The binder covers a largely hydrophobic, mostly helical surface of an ArsR-family transcriptional regulator from Enterococcus. It is a 71-residue minibinder with two helices joined by an acidic loop. All structures and outcomes here come from modelling, and none has been checked by experiment.

Target: MDKKTLTSFRECIPVFQALLDPHRQDIVALLSEKGRLTVKEIVAASPLSRSAISHHLQTLKTVGIVSATKIGTEQFYQLHLTDATKQLKLLVANLEEELEL

Starting design: SRSRALRMVASMIREMRTLIDAYMDLDDDDDDDDDDDDDDDDDDTSSSLAFKLAIAFALLPQVVIRVFLSS

This is the structural model for those sequences.
Amino acid sequence: MDKKTLTSFRECIPVFQALLDPHRQDIVALLSEKGRLTVKEIVAASPLSRSAISHHLQTLKTVGIVSATKIGTEQFYQLHLTDATKQLKLLVANLEEELEL
Amino acid sequence: SRSRALRMVASMIREMRTLIDAYMDLDDDDDDDDDDDDDDDDDDTSSSLAFKLAIAFALLPQVVIRVFLSS
């Protein structure tokens, strides 16, 4: 495996690690189904506490899976994978080159 | 066998490329001057692609491991 391929894969590791948690998987699925939701709405759809949901959302935001948008006094969360997908695009390009695709 | 494994990995990589291109094109598809947002109230397509990309991320270690074992 080429060094640059390994490096680009390591850059993707935080994203896939964030998605190994079943509670974070549930949040991603909910946002996929409902689109943009407030923290209150996410908590209402979950058995988890507000503080647990907030920590999961921050983890997803930090690795680039969700974004937060403030509308008036409310903060909304939505799927937004632009930065994570740029990392994936680099890895895929390196893999394509190694396999001569 | 090694050849079969490589063909499976190539197929997974092509699927990832397709998802990446679709997501990035949709994200950037607000090109020139057609800000006509009246047409599309419900844009669930971006969320569906985002979900598929999240799934692709979950499959990444298997893809990379198979490439590593093939080299």

Each variant is built on and compared with the baseline, the best design at that point. Mutations are always in the binder, and the residues they touch are the target's.

What does A10I/F51T do? In the first helix, Ala10 touches target Leu101; in the second, Phe51 rests on Ala29 and Ser32.

Result: The predicted effect is negative. Ile10 still touches Leu101, while Thr51 hydrogen-bonds to Ser32 but leaves Ala29. A small polar group may be a poor substitute for the ring's broad cover.

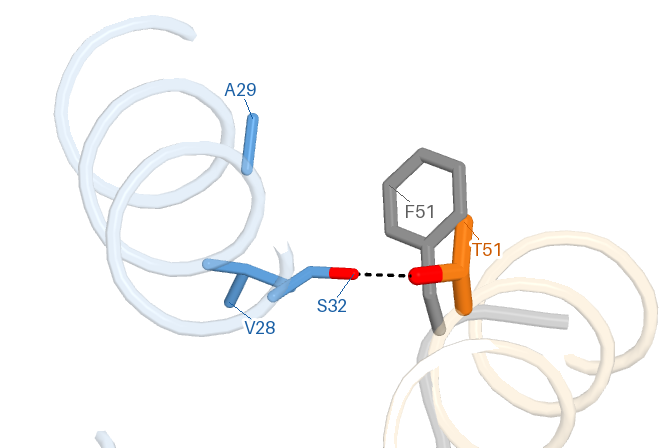
F51T beside target Val28, Ala29 and Ser32, with the old side chain gray, the new one orange and target residues blue. These views use one predicted model apiece and draw its polar contacts as dashes; a bond that most other predictions lack is treated as absent in the text.

How does S47D/F57A/F68M fare? Along the second helix, Ser47 touches target Ser32, Phe57 lies among Cys12, Val15, Leu81, Ala84 and Leu88, and Phe68 meets Met1.

Result: The predicted effect is positive, and this becomes the baseline. Asp47 and Met68 keep the same partners, while Ala57 retains only Leu88. Binder Leu53, Leu60 and Pro61 gain target Leu81, Phe16 and Phe9, respectively. Removing the ring may let the helix settle differently, though no single mutation can take the credit.

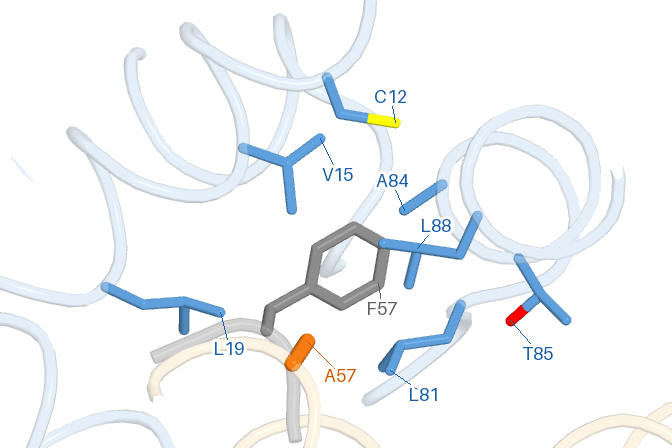
F57A among target Cys12, Val15, Leu81, Ala84 and Leu88.

What follows from Y23E/V64E? Tyr23, in the first helix, hydrogen-bonds to the target's Leu81 backbone and lies against Leu81 and Thr85. Val64, in the second, sits among Met1, Phe9, Leu91 and Leu95.

Result: The predicted effect is strongly negative, with no reliable placement of the binder. Glutamate cannot donate tyrosine's hydrogen bond, and burying a charge at 64 is probably costly.

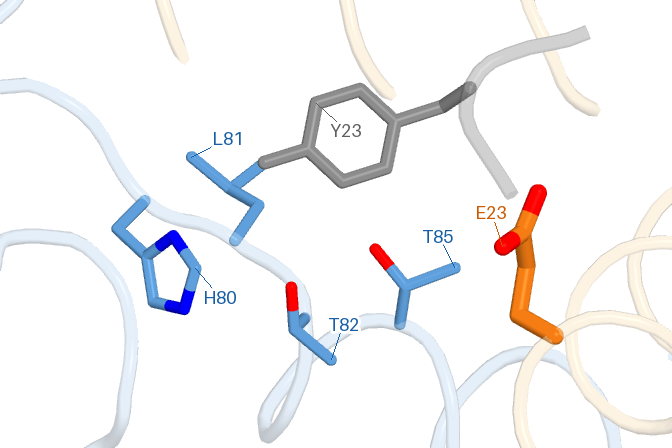
Y23E laid onto the baseline pose, near target His80, Leu81, Thr82 and Thr85.

What happens with A50L/L53F? These second-helix neighbours touch target Leu79 (Ala50) and Leu81 and Thr85 (Leu53).

Result: A large negative effect is predicted, and the binder's position becomes uncertain. Enlarging side chains a turn apart may hold the helix off the target.

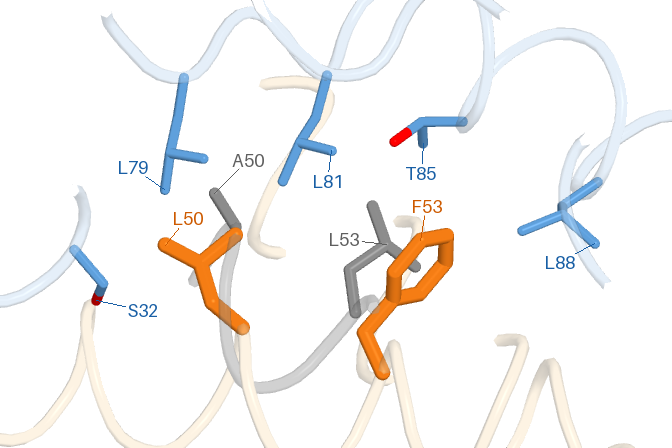
L53F and A50L near target Leu79, Leu81 and Thr85.

How does F51L/P61D compare? Phe51 covers target Ala29 and Ser32, while Pro61, farther along the second helix, meets Phe9 and Phe16.

Result: The predicted effect is sharply negative. Leu51 keeps both partners, but Asp61 loses Phe9, and binder Val64 leaves target Met1, Leu91 and Leu95. A charge beside aromatic rings plausibly unsettles this end of the helix.

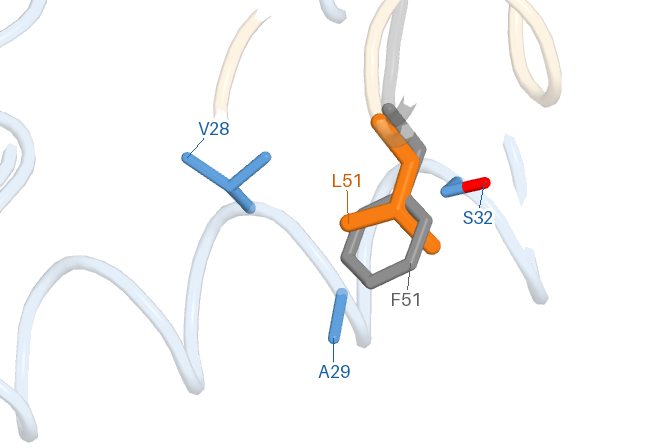
F51L beside target Val28, Ala29 and Ser32.

What does P61L/V67A change? Pro61 lies against target Phe9 and Phe16; Val67, near the binder's end, touches Met1, Leu95 and Leu99.

Result: Here the predicted effect is strongly negative, and no dependable pose emerges. Leucine is hydrophobic but may not fit proline's space, while alanine offers less surface at 67.

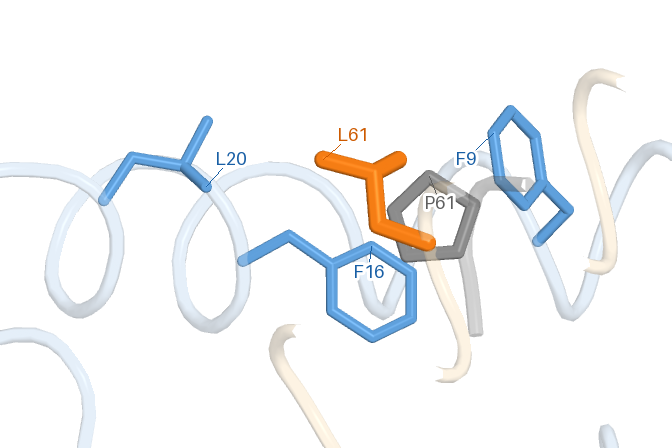
P61L near target Phe9, Phe16 and Leu20.

Where does D47Y/A57Q/V67M lead? Asp47 touches target Ser32, Ala57 touches Leu88, and Val67 meets Met1, Leu95 and Leu99.

Result: The predicted effect is large and negative. Tyr47 adds Gly35 and Leu79, and Gln57 adds Phe16, but Met67 loses Met1, and binder Val64 loses target Met1 and Leu91. A polar amide in the hydrophobic site at 57 may cost more than the added contacts return.

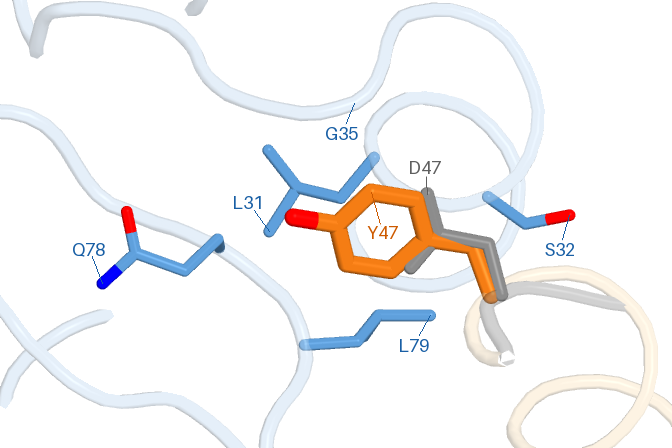
D47Y near target Ser32, Gly35 and Leu79.

What comes of D27E/A50L/L60Q? Asp27, in the first helix, hydrogen-bonds to target Thr82. In the second, Ala50 touches Leu79 and Leu60 touches Phe16.

Result: Strongly negative is the predicted effect, with the complex left poorly defined. Crowding at 50 is again a suspect, as are a longer acid at 27 and a polar group against Phe16.

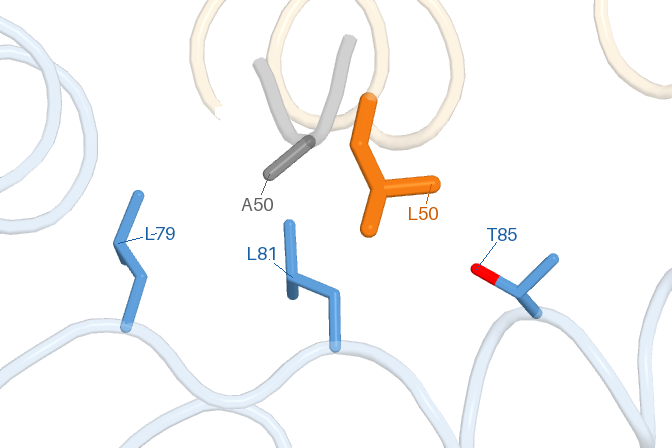
A50L near target Leu79, Leu81 and Thr85.

How does I20H/D27E turn out? Ile20, in the first helix, nestles among target Thr85, Leu88, Lys89 and Val92, while Asp27 bonds to Thr82.

Result: The predicted effect is heavily negative, leaving no trustworthy pose. Histidine's flat, polar ring probably suits this site poorly, although D27E could also contribute.

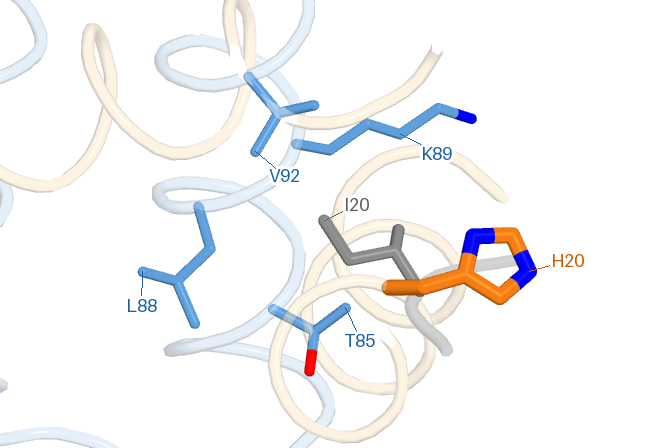
I20H laid onto the baseline pose, among target Thr85, Leu88, Lys89 and Val92.

What about A10F/A50V? Ala10 touches target Leu101, and Ala50 touches Leu79.

Result: Modelling predicts a large negative effect and cannot place the binder with confidence. Even valine may be too bulky at 50, though the rigid ring at 10 could also be responsible.

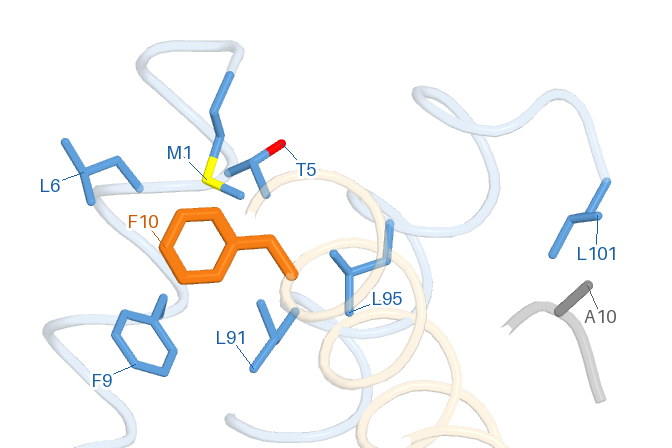
A10F laid onto the baseline pose, near target Phe9, Leu95 and Leu101.

What does A10D/R17V/P61E bring? Ala10 touches target Leu101, and Pro61 meets Phe9 and Phe16. Arg17, in the first helix, forms a salt bridge with Glu96 while lying near the like-charged Lys89.

Result: The predicted effect is strongly negative, and the pose is unresolved. Valine cannot form the salt bridge, Asp10 brings an acid toward the target's acidic end, and Glu61 puts charge at an aromatic site; any could matter.

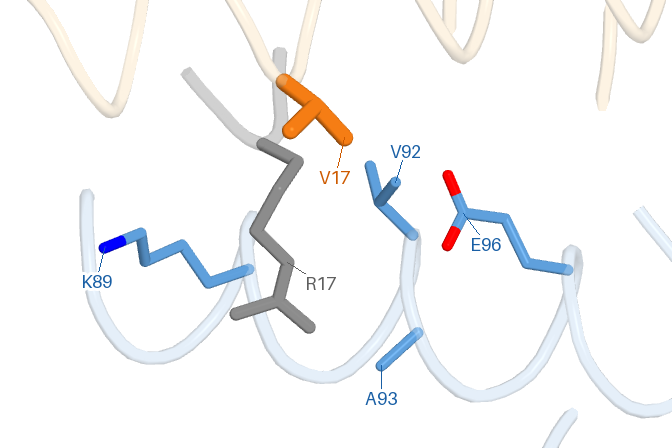
R17V near target Lys89, Val92 and Glu96.

How does A10K/S70L perform? Ala10 touches target Leu101, whereas Ser70, at the end of the second helix, has no lasting target contact.

Result: With a positive predicted effect, this becomes the baseline. Lys10 reaches Leu99 as well as Leu101, although binder Ile13 loses target Glu96 and binder Val67 loses Leu99. Lysine's flexible carbon chain may suit the leucines, and its charge the acidic surroundings. Leu70 makes no steady contact but could contribute by stabilizing the helix.

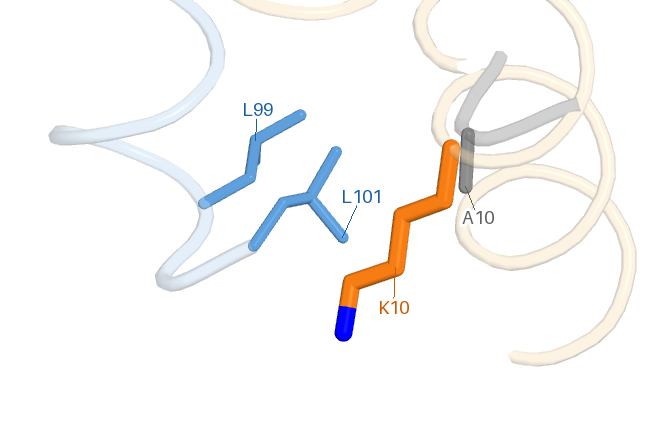
A10K beside target Leu99 and Leu101.

What is the effect of A54S/L69M? Both lie in the second helix, where Ala54 touches target Leu19 and Leu69 has no regular partner.

Result: The predicted effect is neutral, so the baseline stays. Ser54 keeps Leu19, Met69 stays clear of the target, and binder Ala50 gains target Leu81. Serine is probably small enough to stand in for alanine here.

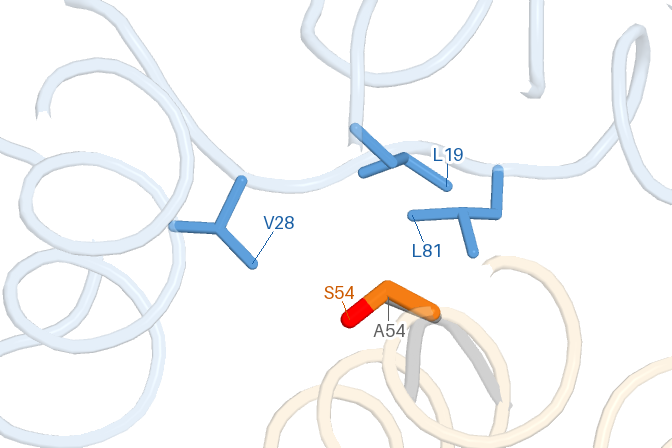
A54S near target Leu19, Val28 and Leu81.

What happens under D43K/S48E? Neither Asp43, in the loop, nor Ser48, early in the second helix, consistently touches the target.

Result: Little change is predicted, and neither mutation is kept. The new side chains also lack partners, which may explain the tolerance. Binder Asp47 loses its contact and backbone hydrogen bond with target Ser32 at no evident cost.

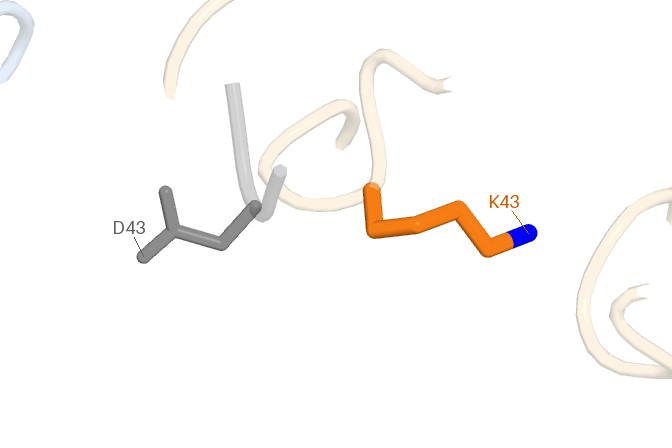
D43K, with no target residue close enough to be drawn.

How does K10R/I13V/A57I fare? Lys10 touches target Leu99 and Leu101, its first-helix neighbour Ile13 touches Leu101, and Ala57 touches Leu88.

Result: The predicted effect is negligible, and the baseline stands. Arg10 adds a hydrogen bond to the Leu99 backbone and a salt bridge with Glu100. Val13 adds Leu95, Glu96 and Leu99, and Ile57 adds Phe16 and Leu19. Binder Met16, however, loses target Leu88 and Val92, perhaps offsetting the gains.

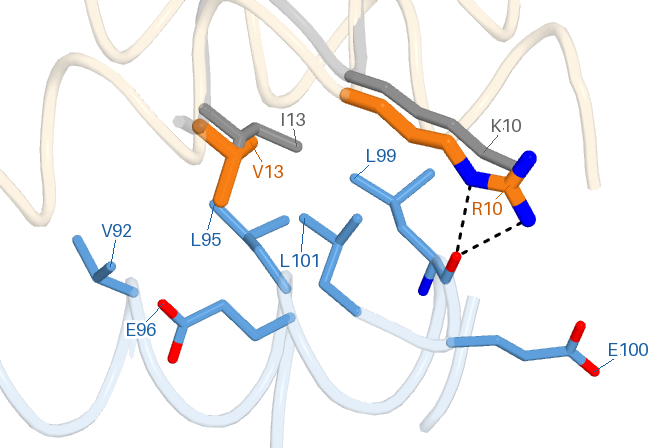
I13V and K10R near target Leu95, Glu96, Leu99, Glu100 and Leu101.

What follows from M16I/P61V/V67M? Met16, in the first helix, rests on target Leu88 and Val92. Pro61 meets Phe9 and Phe16, and Val67 meets Met1 and Leu95.

Result: A strongly negative effect is predicted, without a credible pose. All the replacements are hydrophobic, which points to shape as the likely problem. Proline has again been replaced, but never alone.

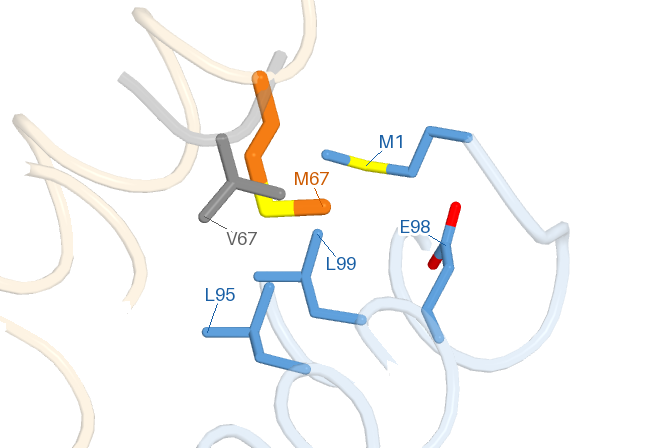
V67M near target Met1, Leu95, Glu98 and Leu99.

What does A50S/V64I do? Ala50 touches target Leu79, and Val64 sits among Met1, Phe9, Leu91 and Leu95.

Result: The predicted effect is negative. Ser50 keeps Leu79, but Ile64 loses Met1, and binder Val67 leaves target Met1 and Leu95. Isoleucine's extra carbon may displace the helix end, and a hydroxyl may suit Leu79 less than alanine's methyl.

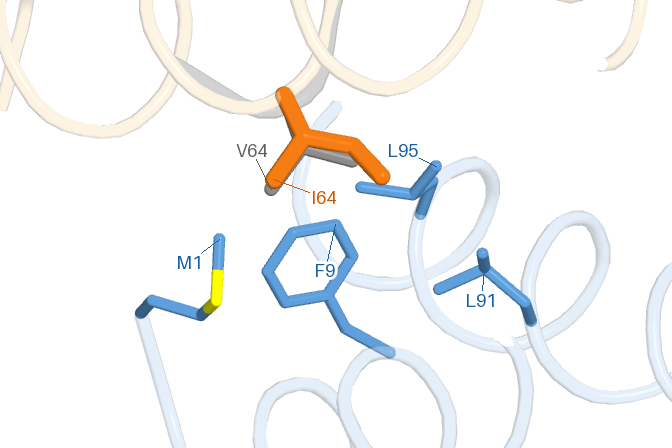
V64I among target Met1, Phe9, Leu91 and Leu95.

How does K10N/A50S/F51W compare? Lys10 touches target Leu99 and Leu101, Ala50 touches Leu79, and Phe51 covers Val28, Ala29 and Ser32.

Result: This variant has a negative predicted effect. Ser50 and Trp51 keep their partners, while Asn10 loses Leu99. Giving up lysine's reach and charge may matter, as may the recurring serine at 50.

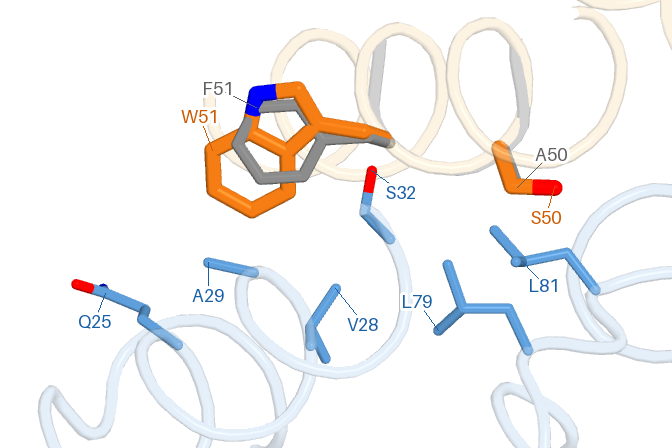
F51W and A50S near target Val28, Ala29, Ser32 and Leu79.

The best design overall carries A10K/S47D/F57A/F68M/S70L. Its predicted improvement over the start is large, and its interface is modelled with confidence.

Final design: SRSRALRMVKSMIREMRTLIDAYMDLDDDDDDDDDDDDDDDDDDTSDSLAFKLAIAAALLPQVVIRVMLLS

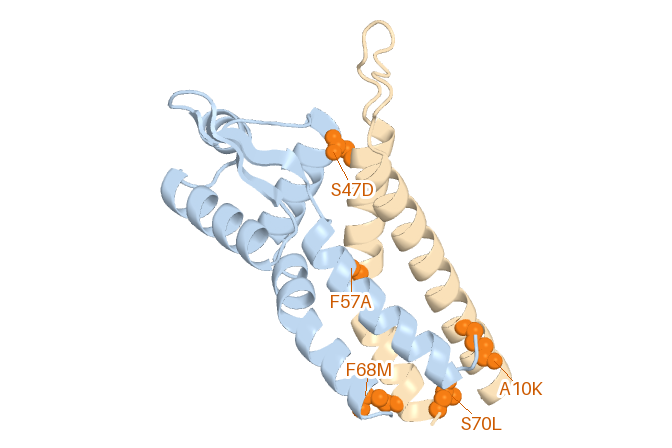
The final complex, with the target pale blue, the binder pale orange and side chains that differ from the start as orange spheres.

The predictions favor close-fitting hydrophobic side chains with polar contacts at the edges, though every variant combines mutations, so individual preferences remain inferences. On the binder's first helix, they favor Met16 and Ile20 against target Leu88 and Val92, Tyr23 and Asp27 bonding to the Leu81 backbone and Thr82, and Arg17 paired with Glu96. A long, positive side chain at 10, lysine or arginine, suits the region around target Leu99 and Leu101.

On the second helix, they favor Ala50 against target Leu79, Phe51 over Ala29 and Ser32, Leu53 against Leu81, a small residue at 54, and alanine or perhaps isoleucine at 57. Binder Leu60, Pro61, Val64 and Val67 cover the patch formed by target Met1, Phe9, Phe16, Leu91 and Leu95. Binder positions 43, 48 and 69 appear tolerant. The predictions argue against enlarging Ala50, replacing Pro61, and putting polar or charged groups at 20, 57, 60 or 64. Extra contacts alone do not ensure a better predicted design.